Tuning a helical minibinder against a DUF2190 family protein

This site on a DUF2190 family protein from Fibrobacteraceae poses a problem of mixed chemistry. Its short strands and loops set nonpolar side chains among polar and charged ones, so a binder has to cover greasy patches without stranding a charge or hydrogen-bonding group. The structures and binding outcomes here are all computed predictions, with nothing measured.

Target sequence: MSIENADFNETVGVPGLIFPLVPHSIESGFLQGTKNSGGGFALFAKKGVPGKVWAEMPTVPDETEGAEEGATVPDPDAYFVGIAARTQFDGLGCEGYGQGDQVNVLKKGRLWVRVLGEVLAGQAAYVNDTNFAITATSSGATAITGGVFKSNAADGQLAELEIA

Starting binder, 84 residues: SRKLKKAEEMRENFLRGSLMLMEDNGEPKAEEIVKELAEAFDENFEKIKRGEPIDVELKHESEEAKIFKERLKILLRMVRRLLQ

The binder presents its first and third helices to the target. Every edit is in the binder, and each step is made on the best design so far and compared with it.

The first step is Glu64→Asp in helix 3, where the glutamate forms a salt bridge with target Lys35. If tested, it should come out behind the starting design. The variant has no reliable modelled placement. Aspartate keeps the charge but is one methylene shorter, so it may fail to reach the lysine.

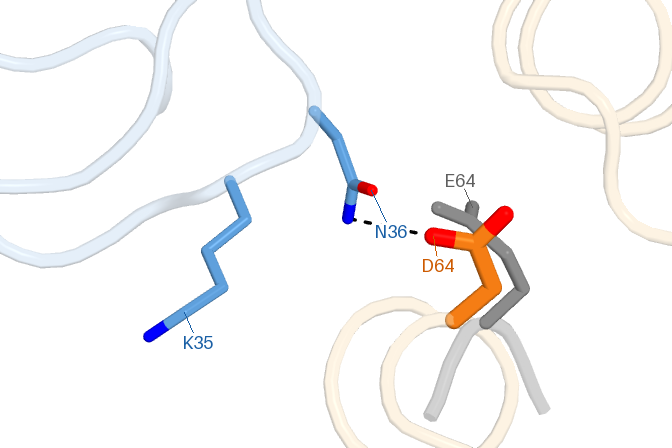
Glu64→Asp near target Lys35 and Asn36, with the old side chain gray, the new one orange and target residues blue. Only one of the repeated predictions is pictured each time, with dashes for its possible hydrogen bonds; only those that persist from model to model count as bonds in the text.

Next is Phe68→Asn, replacing a helix 3 ring that only grazes target Asn131. This binder is predicted to hold the target about as well as before. The asparagine finds no lasting partner, and small contacts come and go elsewhere. The ring apparently contributes little, and the starting design stays.

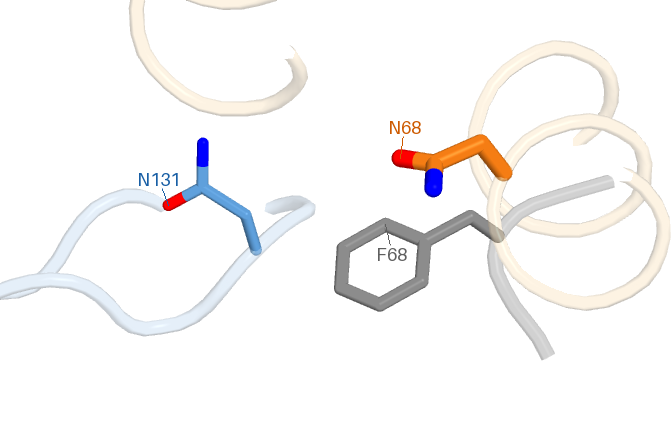
Phe68→Asn beside target Asn131.

Asp24→Glu lengthens a helix 1 residue that lies against target Arg114 and forms a salt bridge with it. In the modelled complex, the variant binds less favorably, and its position is uncertain. Since the charge is unchanged, the pairing probably depends on the shorter side chain's geometry.

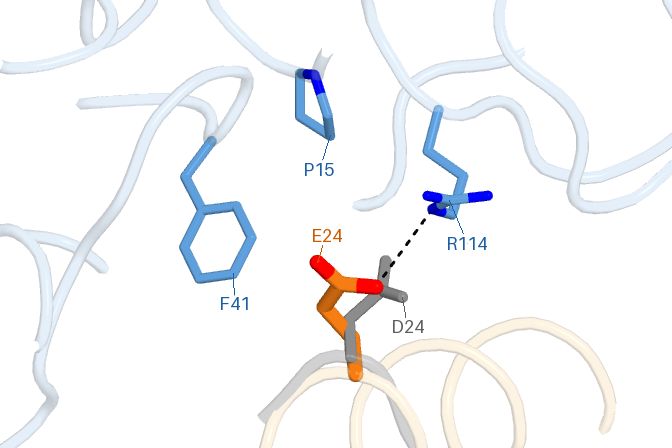
Asp24→Glu with target Pro15, Phe41 and Arg114.

Leu21→Met/Ile74→Tyr changes both helices. Leu21 rests on target Asn131 and Ala133, while Ile74 only brushes target Thr59, Thr72 and Thr130. The predicted interface is far better, and both edits are carried forward. Met21 contacts target Phe41 and Ala133, and Tyr74 lies against target Pro74 and Thr130. A flexible chain and a broad ring plausibly fill space that the branched residues left open, though the credit cannot be divided between them.

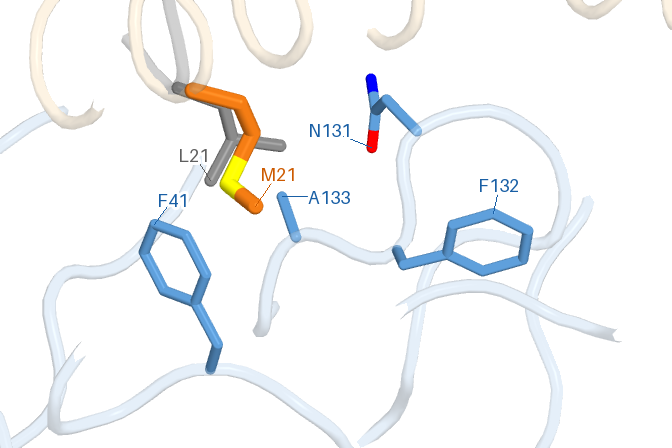
Leu21→Met with target Phe41, Asn131, Phe132 and Ala133.

Met21→Asn/Tyr74→Thr puts smaller polar residues at those same contacts with target Phe41, Ala133, Pro74 and Thr130. The prediction is a worse binder. Asn21 hydrogen-bonds to the backbone of target Asn131, but Thr74 hardly reaches target Thr130. One hydrogen bond seems a poor trade for the packing lost across the pair.

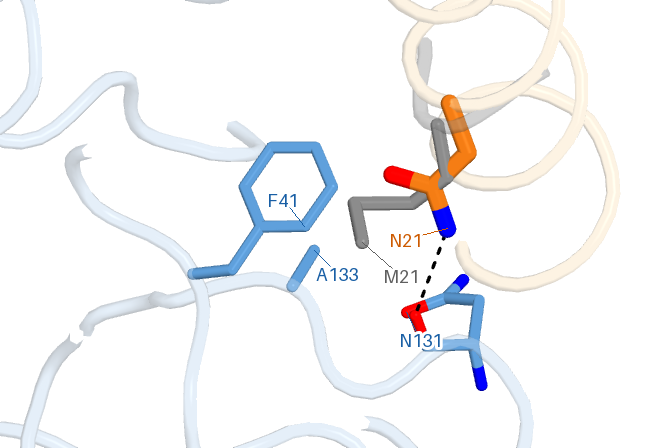
Met21→Asn with target Phe41, Asn131 and Ala133.

Ile54→Arg alters a binder loop residue in faint contact with target Glu68. Compared with the best design so far, it is predicted to reduce affinity. The arginine makes no stable contact despite the nearby acid. Binder Arg80 loses its salt bridge to that glutamate, and binder Arg71 its hydrogen bond to the target's Asn131 backbone. The effect may be indirect, through the loop's shape.

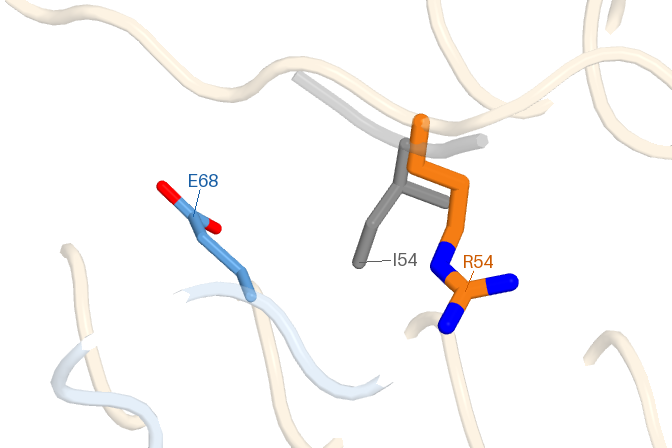
Ile54→Arg near target Glu68.

Gly17→His adds a ring where helix 1 lightly touches target Leu116, Asn131 and Ala133. If tested, it should fall far behind the best design so far. No dependable pose emerges. The helix probably passes too close to the target here to accommodate an imidazole.

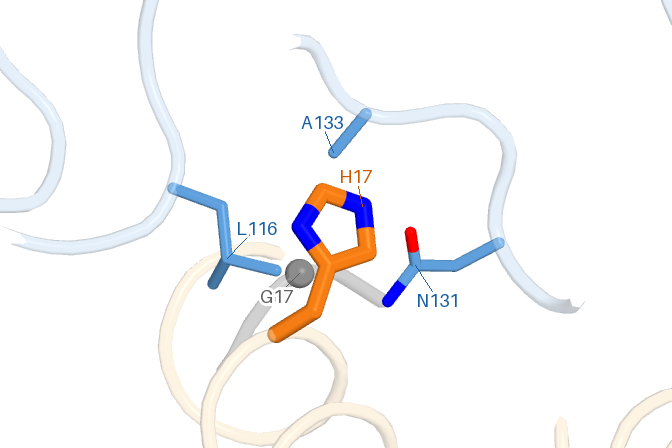
Gly17→His facing target Leu116, Asn131 and Ala133.

Arg77→Tyr replaces a helix 3 residue that leans on target Ala71 and hydrogen-bonds to the backbone of target Thr72. This one is expected to bind more loosely. Tyrosine lies against target Gly70 and Ala71 and bonds to the Gly70 backbone instead. Arginine's reach and charge may suit this acidic stretch of the target better.

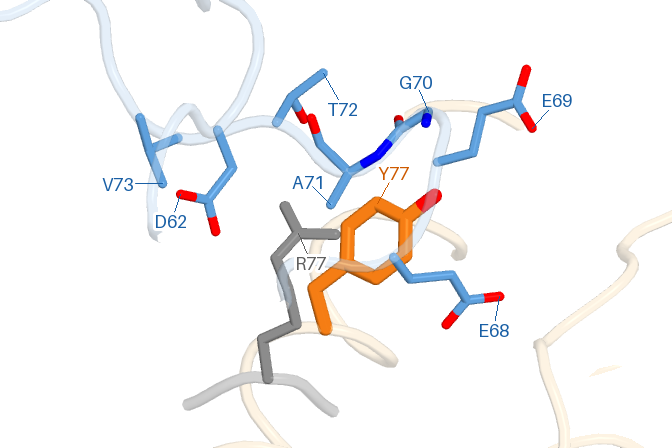
Arg77→Tyr along the target stretch from Glu68 to Val73.

Met20→Phe changes a helix 1 side chain resting on target Arg114, Val115 and Leu116. In the modelled complex, the variant binds more favorably, and it becomes the best design so far. The ring keeps contact with target Arg114 and reaches target Asp155 and Gly156. A flat, rigid face likely fits well against the arginine and the backbone that glycine leaves exposed.

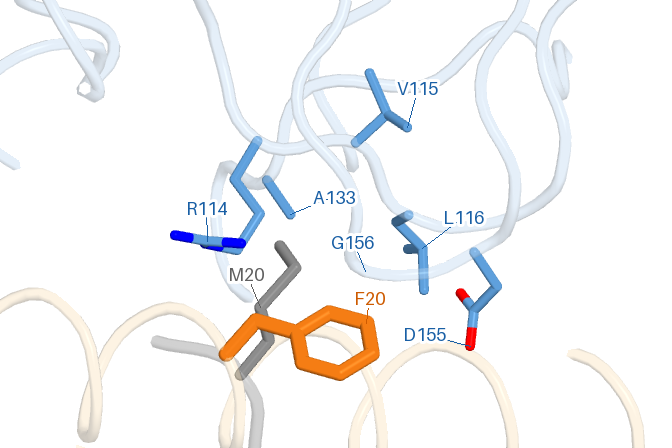
Met20→Phe with target Arg114, Val115, Leu116, Asp155 and Gly156.

Gly17→Ala places a methyl group at the glancing contact with target Leu116, Asn131 and Ala133. The predicted interface is better, so the alanine is kept. It nestles against target Leu116 and Asn131, while binder Asn13 and Phe14 give up backbone hydrogen bonds to the latter. The gap seems to fit a methyl though not a histidine, and alanine also favors a helix more than glycine does.

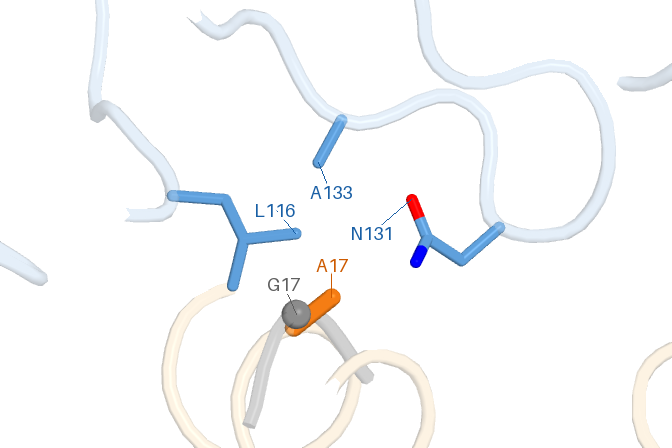
Gly17→Ala facing target Leu116, Asn131 and Ala133.

Met21→Asn now comes alone, at a point where the methionine sits on target Ala133. The prediction is a far worse binder, with no trustworthy pose. This suggests that the position needs a nonpolar chain, even with Tyr74 in place, perhaps because an amide is costly to bury there.

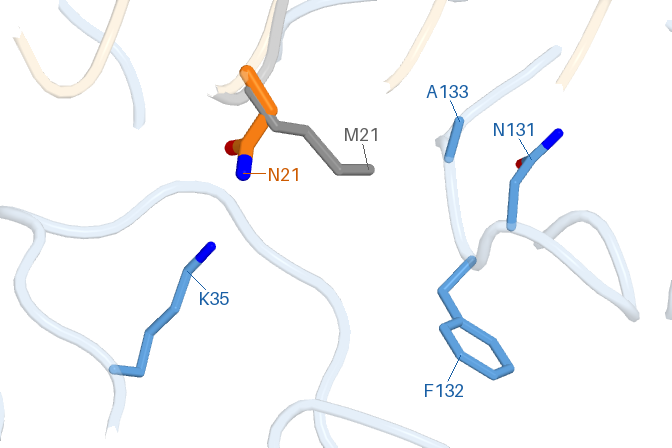
Met21→Asn, overlaid on the earlier design's pose, with target Asn131, Phe132 and Ala133.

Phe20→Met/Met78→Gln replaces the ring on target Arg114, Asp155 and Gly156, along with a helix 3 methionine on target Thr130. The pair is predicted to reduce affinity. Met20 contacts target Arg114, Leu116 and Gly156, while Gln78 only skims target Pro74. Losing the ring probably matters, given the earlier comparison at position 20, but the glutamine's share is unknown.

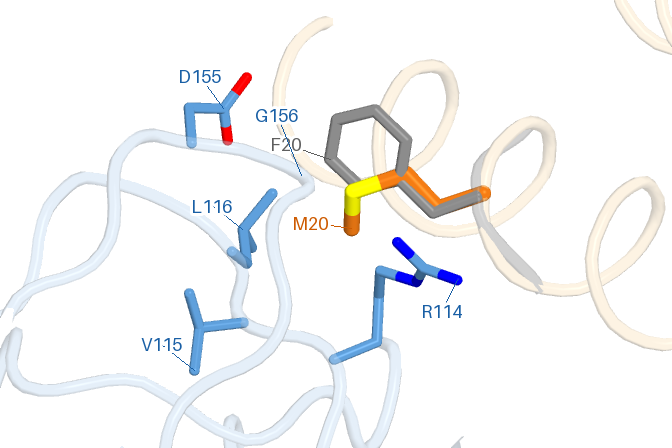
Phe20→Met with target Arg114, Leu116, Asp155 and Gly156.

Asn25→Tyr enlarges a helix 1 residue that just meets target Asn36 and Ser37. If tested, it should trail the best design so far. Yet the tyrosine presses against target Asn36 and hydrogen-bonds to it, and gains a backbone hydrogen bond with target Ser37. These added contacts do not explain the decline.

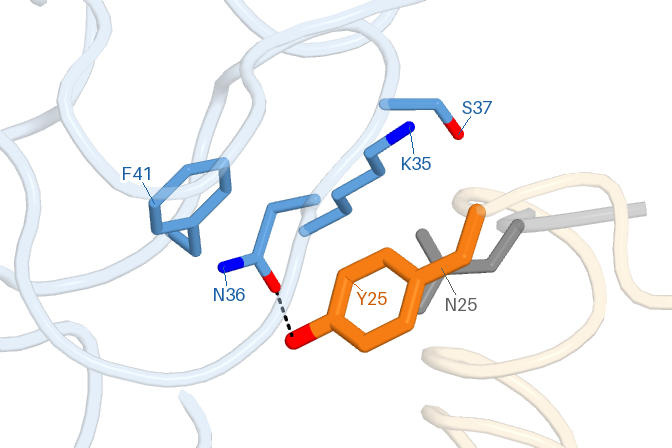
Asn25→Tyr with target Lys35, Asn36, Ser37 and Phe41.

Asp24→Tyr replaces the acid that now touches target Pro15 and pairs with target Arg114. This binder is expected to hold the target far more loosely, and it cannot be placed with confidence. Tyrosine removes the charge and adds bulk. Together with the glutamate result, that points to a spot suited to a short acid.

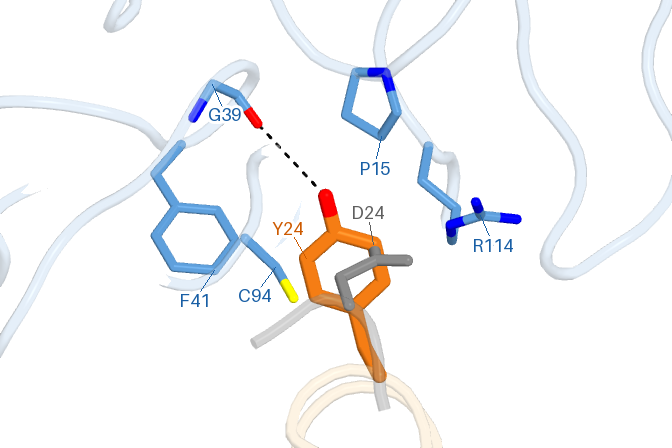
Asp24→Tyr with target Pro15, Phe41 and Arg114.

Phe14→Leu trims a helix 1 residue in only marginal contact with target Asn131. In the modelled complex, the variant binds far less favorably and has no well-defined position. So slight a contact cannot account for that. The ring may instead support the binder's own fold.

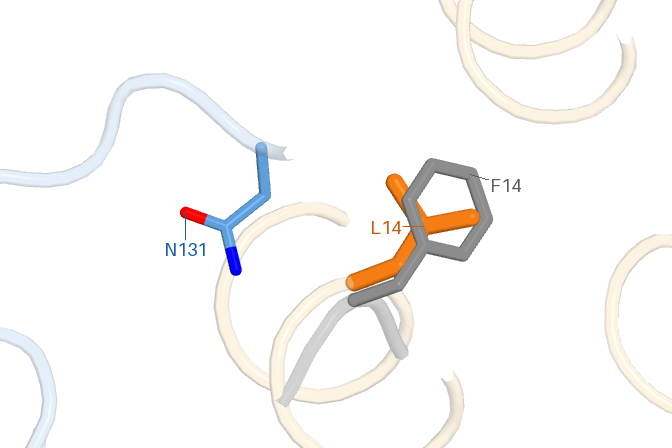
Phe14→Leu, overlaid on the earlier design's pose, near target Asn131.

Arg80→Ile swaps out the helix 3 residue that forms a salt bridge with target Glu68. The predicted interface is about equal, and the best design so far is unchanged. Isoleucine has no persistent partner on the target. The bridge apparently adds little, as is common for ion pairs exposed to water.

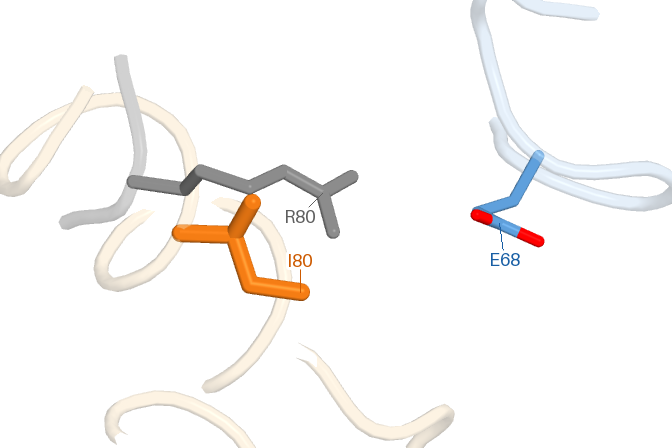
Arg80→Ile near target Glu68.

Ala17→Gly/Arg77→Ser removes the methyl on target Leu116 and Asn131 and shortens the residue hydrogen-bonded to target Thr72. The prediction is a far worse binder. Both new residues merely graze the target, and binder Tyr74 loses contact with target Thr130. Glycine already did less well than alanine, and serine's short reach may add to the loss, though it is never tried alone.

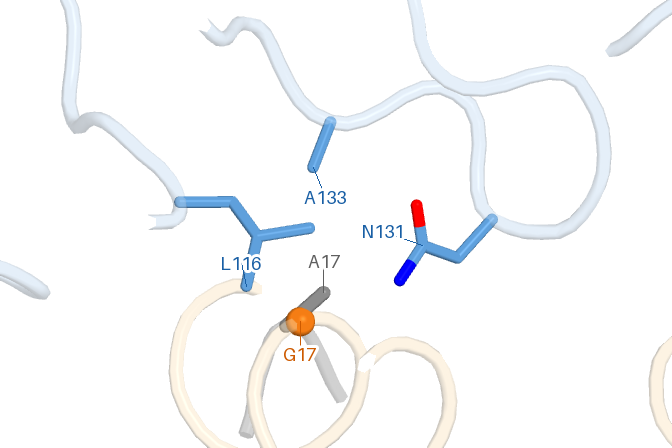
Ala17→Gly facing target Leu116, Asn131 and Ala133.

The overall best design carries Gly17→Ala/Met20→Phe/Leu21→Met/Ile74→Tyr. It is predicted to bind far better than the start, with a confidently modelled interface.

Final sequence: SRKLKKAEEMRENFLRASLFMMEDNGEPKAEEIVKELAEAFDENFEKIKRGEPIDVELKHESEEAKIFKERLKYLLRMVRRLLQ

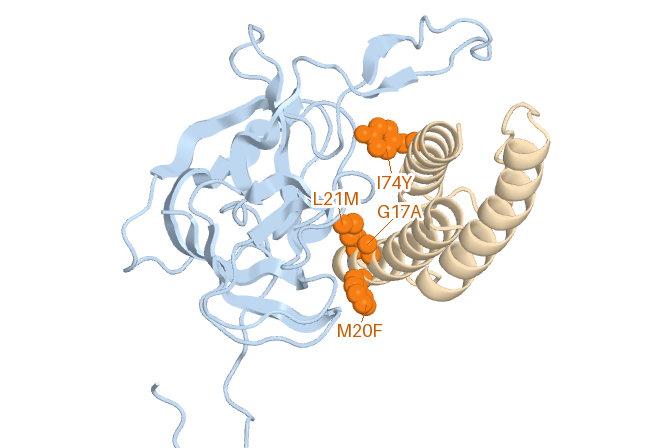
The final complex, with the target pale blue, the binder pale orange and the side chains that differ from the start as orange spheres.

For this target, the predictions favor a closely fitted helix 1. That means alanine at binder position 17 against target Leu116 and Asn131, an aromatic ring at 20 over target Arg114, Asp155 and Gly156, a nonpolar chain such as methionine at 21 on target Ala133, and aspartate at 24 paired with target Arg114. Phe14 is worth keeping despite its slight contact.

On helix 3, they favor Tyr74, introduced together with Met21, which ends up spread across target Met57, Thr59, Pro74, Thr130 and Phe132. They also favor Arg77 reaching target Thr72, and glutamate over aspartate at 64. Binder Arg71 pairs with target Glu56 but is never varied, while positions 68 and 80 each tolerate the substitution tried.

The predictions disfavor bulk at 17, a longer side chain at 24, asparagine at 21, tyrosine at 25 or 77, and arginine at 54. Here, fitting the available space appears to count for more than adding a hydrogen bond or charge.